The target is 2-phospho-L-lactate guanylyltransferase from Actinomycetes.

Its sequence: MQGTVYTFETDSREGVVLLDDGSPVPFDAAAFDAGGMRFLRPGQRVRMTLDPAGGRVVLVTLHTLPDPLR

The starting nanobody, numbered sequentially rather than by an antibody scheme: QVQLQESGGGLVQAGGSLRLSCTTSGFTSRSYLISWFRQAPGEEREFVGAILWNGDNAYYADSVKGRFTISRDNAKNTFYLQMNSLKTEDTAVYYCAAFILEKGRVSGSSYWGQGTQVTVSS

All structures and outcomes here are model predictions, and none has been measured in the lab.

## Trial 1: S31N

Binder S31, in CDR1, makes no lasting contact with the target, so what does asparagine do there? Predicted binding is essentially unchanged, and the starting nanobody remains the parent sequence. N31 finds no partner either, which probably explains the tie.

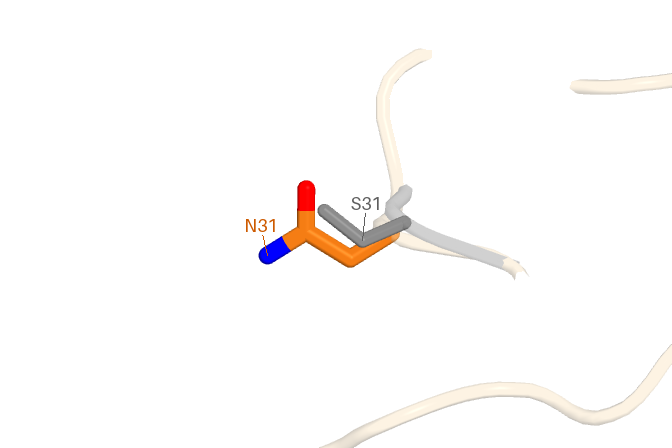
S31N, with the old side chain in gray and the new in orange; target residues, blue in other close-ups, are too distant to appear. These views use one predicted model apiece and draw its polar contacts as dashes; the discussion ignores those that don't recur across predictions.

## Trial 2: L33M/L52Y/R105S

Binder L33 rests against target Y6 and P24, L52 touches Y6 and shares a backbone hydrogen bond with it, and R105 grazes target P26, G55 and R56. How does L33M/L52Y/R105S fare?

Predicted affinity is much lower, and the model cannot place the binder reliably. Longer side chains may crowd Y6, but no single substitution can be blamed.

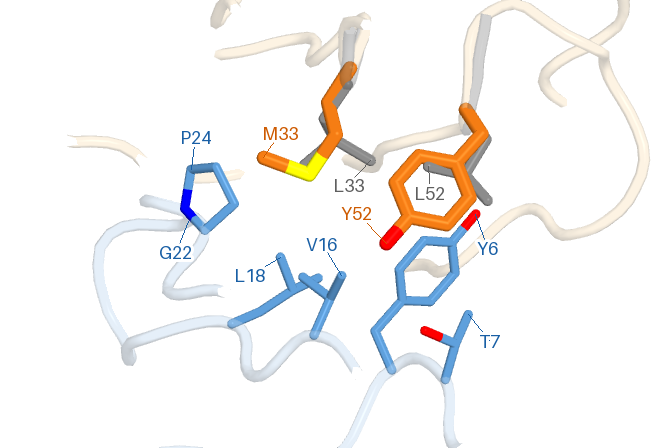
L33M and L52Y, overlaid on the earlier pose, near target Y6, T7, L18 and P24.

## Trial 3: I51Y

Binder I51, in CDR2, only brushes target Y6. What happens with a larger tyrosine? The variant scores below the parent sequence, and its placement is uncertain. So light a contact explains little, though the ring might disturb how CDR2 sits against the nanobody's own framework.

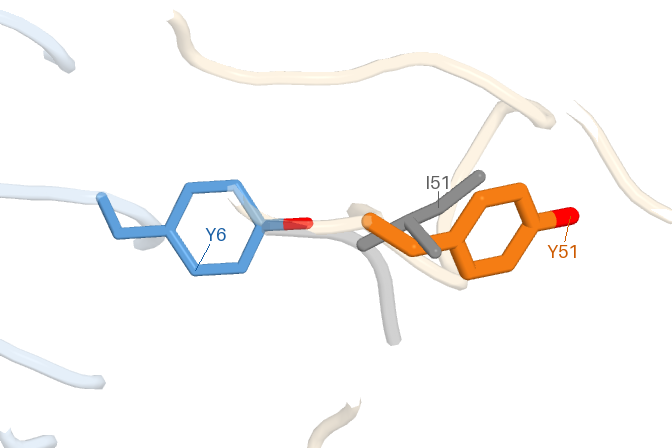
I51Y, overlaid on the earlier pose, beside target Y6.

## Trial 4: N57F/Y59V/V106W

Binder N57 shares a backbone hydrogen bond with target Y6, and Y59 covers target T4, Y6 and L18. In CDR3, V106 touches target L50 and G55, pairing backbones with the latter. What does N57F/Y59V/V106W do?

It is expected to reduce affinity sharply, and no dependable binding arrangement emerges. Valine probably cannot cover what Y59 does, while either new aromatic residue could be too bulky.

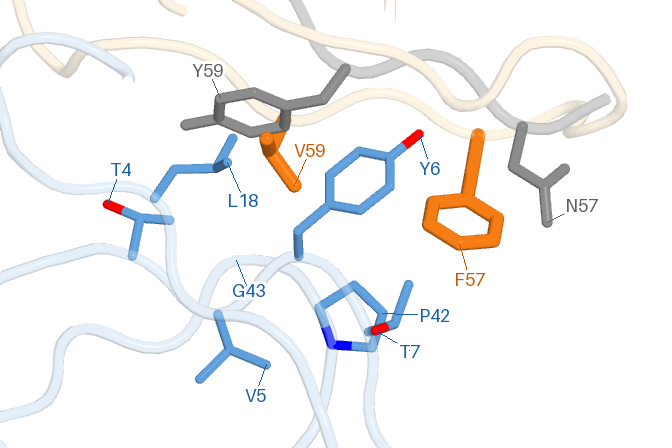
Y59V and N57F near target T4, Y6, T7 and L18.

## Trial 5: N57W/F99A/L101F

Binder N57 has its backbone bond to target Y6, F99 lies against target P24, and L101 spans target P24 and P26. How does N57W/F99A/L101F compare?

By the model, it is less likely to bind, and its contacts cannot be assigned with confidence. Aromatic rings often sit well against proline, so losing F99 may hurt, but so might the added bulk at 57 or 101.

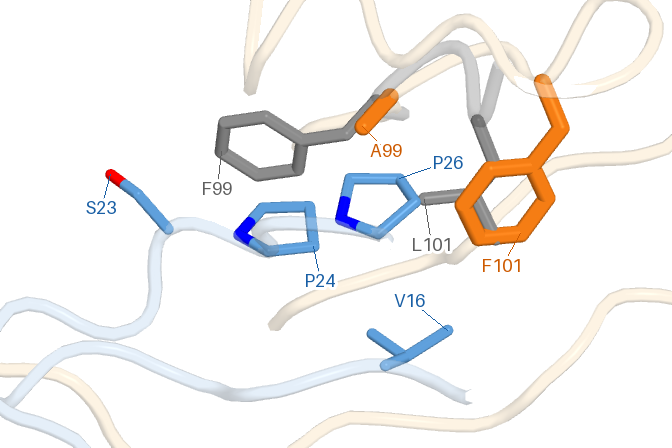
L101F and F99A, overlaid on the earlier pose, with target V16, S23, P24 and P26.

## Trial 6: L101V

What if binder L101, lying across target P24 and P26, becomes valine on its own? Predicted binding is reduced, and the binder's position becomes unclear. Valine is also hydrophobic, but it is shorter and branches nearer the backbone, so it may fail to reach across the prolines.

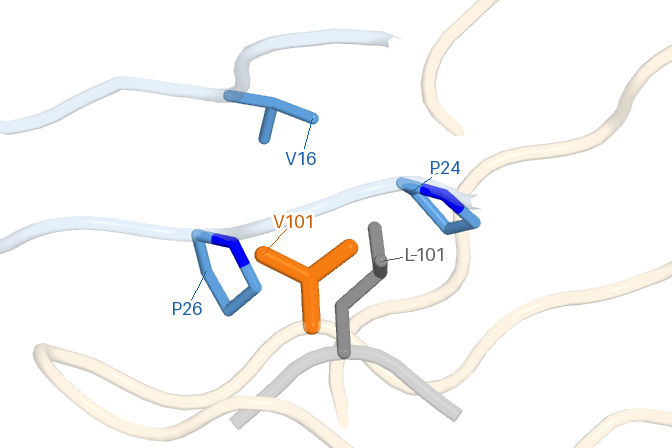
L101V with target V16, P24 and P26.

## Trial 7: G55Y

Binder G55, in CDR2, has neither a side chain nor a stable target contact. What comes of putting tyrosine there?

Predicted affinity is higher, and G55Y joins the parent sequence. The new ring lies against target Y6 and T7, likely extending the surface that CDR2 already buries around Y6.

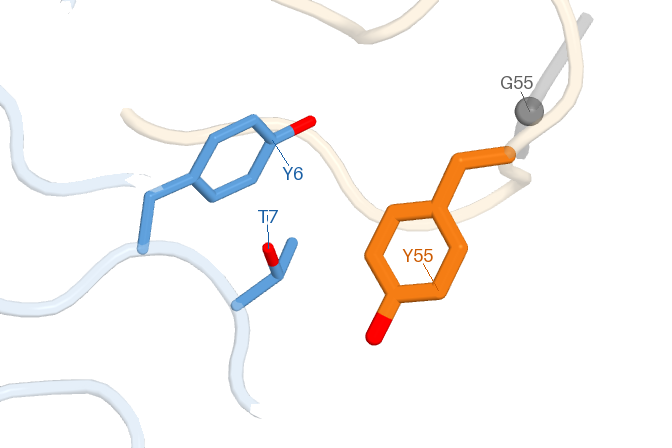
G55Y beside target Y6 and T7.

## Trial 8: F99Y/K103R/S109N

Binder F99 touches target P24, K103 forms a salt bridge with target E14, and S109 has no regular partner. Does F99Y/K103R/S109N change the prediction?

It scores about level with the parent sequence and is not kept. Y99 still meets P24, R103 still pairs with E14, and N109 stays free. Preserving the ring and the positive charge seems to preserve their roles.

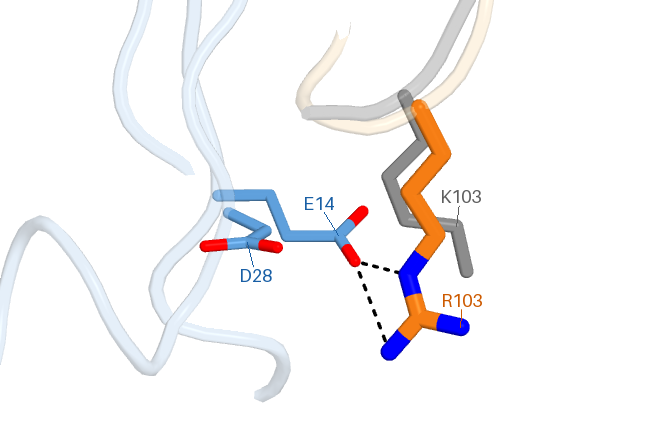
K103R with target E14 and D28.

## Trial 9: L52E/Y55K/Y59V

Binder L52, Y55 and Y59 all touch target Y6, with Y55 also reaching target T7 and Y59 target T4 and L18. What follows from L52E/Y55K/Y59V?

Predicted binding is greatly reduced, and the model settles on no clear complex. Trading leucine and aromatic rings for charged groups and a small valine probably dismantles the largely nonpolar cover over Y6, though the individual effects cannot be separated.

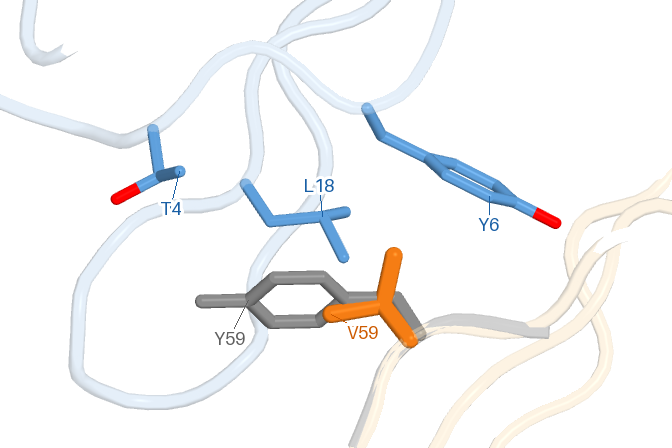
Y59V, overlaid on the earlier pose, with target T4, Y6 and L18.

## Trial 10: N57D

Binder N57 meets target Y6 through a backbone hydrogen bond. Does switching to negatively charged aspartate matter?

Predicted affinity is about the same, so N57 stays. D57 keeps the bond, plausibly because its shape is so similar. Elsewhere, binder K103 gains contact with target D28, without a net benefit.

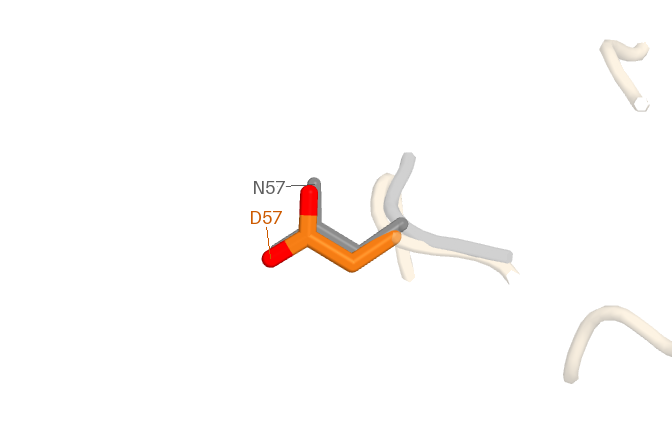
N57D, with no target residue near enough to be drawn.

## Trial 11: A58P/K103R/S107P

Binder A58 skims target Y6, K103 pairs with target E14, and S107 lacks a consistent contact. What does the model make of A58P/K103R/S107P?

Predicted binding is improved, and all three substitutions carry forward. P58 still only skims Y6, while R103 keeps the salt bridge and also touches target D28. P107 now nestles against target P24 and P26.

Proline at 107 may both add nonpolar contact and stiffen CDR3. That is a tempting explanation, since K103R was also part of a neutral trial, but S107P is never tested alone.

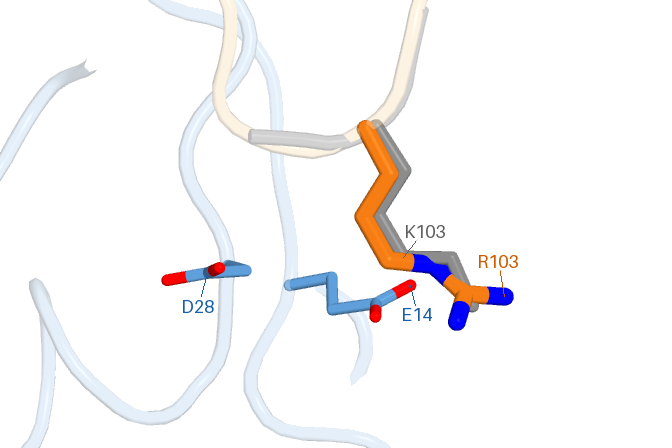
K103R beside target E14 and D28.

## Trial 12: S29T/W53R/F99Y

Binder S29 and W53 have no persistent target partners, while F99 sits against target P24. Where does S29T/W53R/F99Y land?

It scores above the parent sequence and replaces it. T29 and R53 remain unengaged, but Y99 touches target S23 as well as P24. The hydroxyl's extra reach may help. However, F99Y made no such contact in trial 8, so its value could depend on its neighbors, and the other substitutions may contribute.

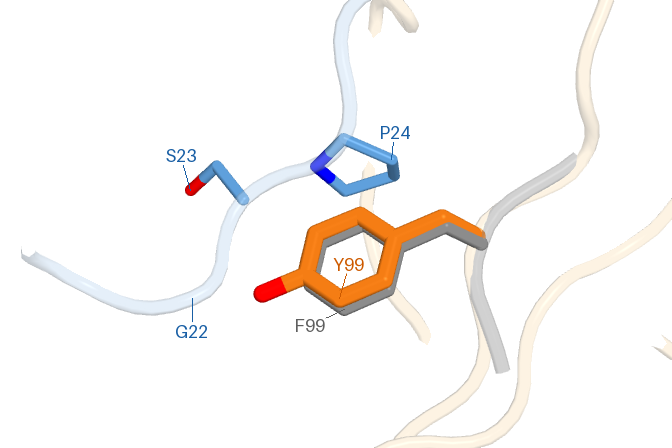
F99Y with target G22, S23 and P24.

## Trial 13: N57M/Y99L/G104E

Binder N57 hydrogen-bonds to target Y6, Y99 covers target S23 and P24, and G104 bonds backbone to backbone with target V57. What is the effect of N57M/Y99L/G104E?

Predicted affinity falls steeply. M57 keeps its bond, but L99 loses S23, and E104 loses the V57 bond, merely brushing target G55 and R56. Binder L101 also lets go of target P26, and V106 of target L50. Glycine may allow a close approach that glutamate blocks, shifting CDR3, although G104E is not isolated here.

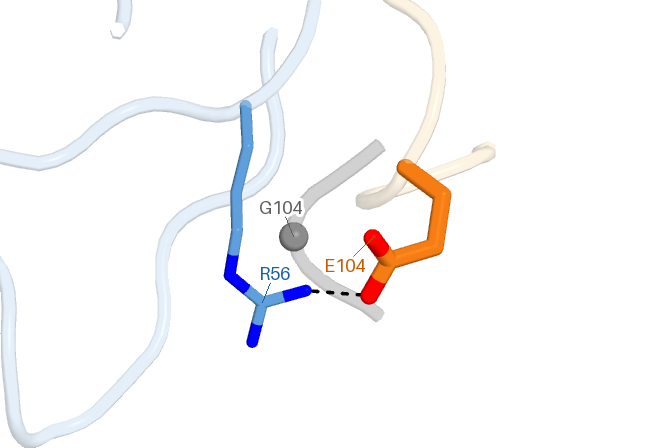
G104E near target R56, with the old binder overlaid on the new pose.

## Trial 14: R53Y/Y99H/R103K

Binder R53 has no stable contact, Y99 meets target S23 and P24, and R103 reaches target E14 and D28. How does R53Y/Y99H/R103K do?

It is expected to reduce affinity. Y53 finds no partner, H99 keeps only P24, and K103 holds the E14 salt bridge but loses D28. The shorter reach at 99 and 103 may outweigh a new backbone hydrogen bond between binder G104 and target P26.

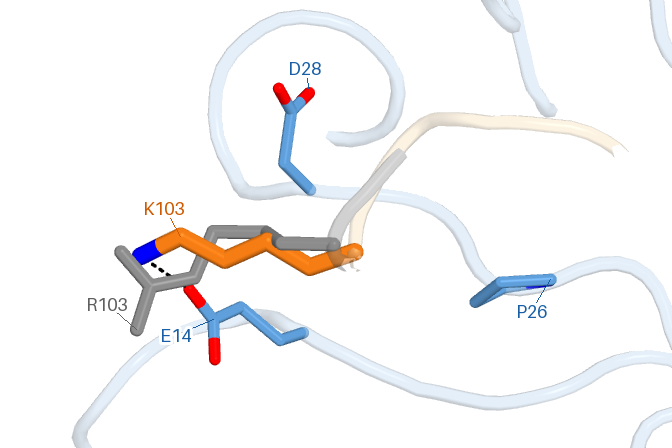
R103K with target E14, P26 and D28.

## Trial 15: T29S/Y99H/R103K

Binder T29 makes no regular contact, unlike Y99 at target S23 and P24 and R103 at target E14 and D28. What if Y99H/R103K comes with T29S instead?

This variant also scores below the parent sequence. S29 stays free, and the S23 and D28 contacts vanish again, though binder V106 gains contact with target G55. The repeat points toward the shared substitutions without distinguishing between them.

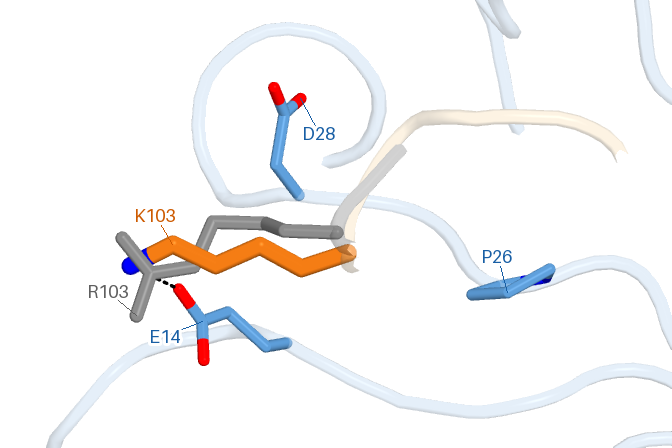
R103K near target E14, P26 and D28.

## Trial 16: R105S

Binder R105 sits close to target R56, one positive charge beside another. What happens with a small, neutral serine?

Predicted binding is reduced, even though S105 hydrogen-bonds to R56 and binder V106 gains contact with target G55. The contacts do not explain this result, so an apparent charge conflict is not enough to judge a residue by.

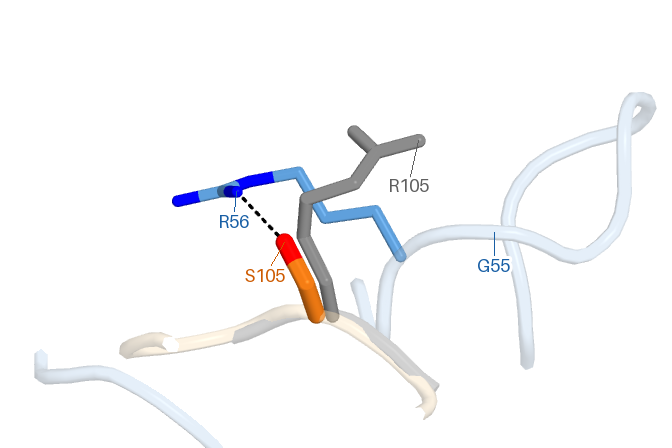
R105S with target G55 and R56.

## Trial 17: L101W

Binder L101 spans target P24 and P26. How does tryptophan fare in its place?

By the model, this variant is far less likely to bind. W101 keeps both prolines and adds target V16, and binder L52 picks up target T7. However, binder R103 loses target D28, G104 its backbone bond to target V57, and V106 its contact with target L50. The large ring probably props the rest of CDR3 away. With valine also disfavored, this position seems to need a closely matched size.

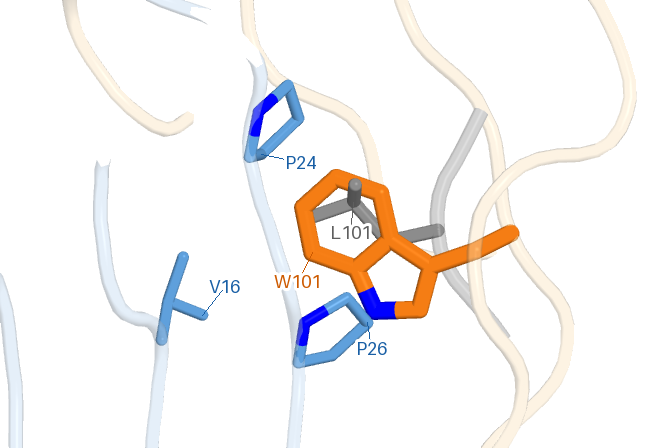
L101W with target V16, P24 and P26.

## What the predictions favor

The best design comes from trial 12 and carries S29T/W53R/G55Y/A58P/F99Y/K103R/S107P. It scores far above the starting nanobody, and the model is moderately confident of its interface.

Its sequence: QVQLQESGGGLVQAGGSLRLSCTTSGFTTRSYLISWFRQAPGEEREFVGAILRNYDNPYYADSVKGRFTISRDNAKNTFYLQMNSLKTEDTAVYYCAAYILERGRVPGSSYWGQGTQVTVSS

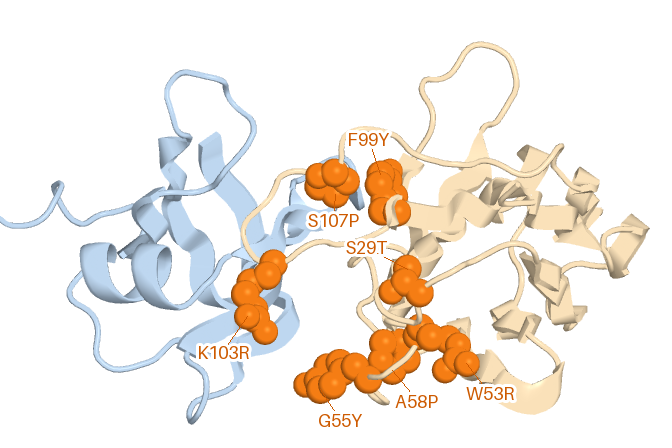
The final complex, with the target in pale blue, the binder in pale orange and side chains that differ from the start as orange spheres.

Around target Y6, the predictions favor a hydrophobic and aromatic cover from binder L33, L52, Y55 and Y59, with Y55 the one gain shown by a lone substitution. Position 57 keeps its backbone bond equally well as asparagine or aspartate, and framework F47 rests on target D21 and G22.

Along target S23, P24 and P26, they favor tyrosine at binder 99, a medium-sized leucine at 101 and proline at 107. Arginine at 103 suits the acidic target E14 and D28, while binder G104 and V106 bond to the backbone of target V57 and G55. Apart from L101, these preferences rest on combined substitutions.

The predictions argue against tyrosine at binder 51, serine at 105, shrinking or enlarging L101, and combinations that put charges in place of the Y6 cover or replace G104. Above all, they favor new contacts that leave the backbone pairing of CDR3 with the target intact.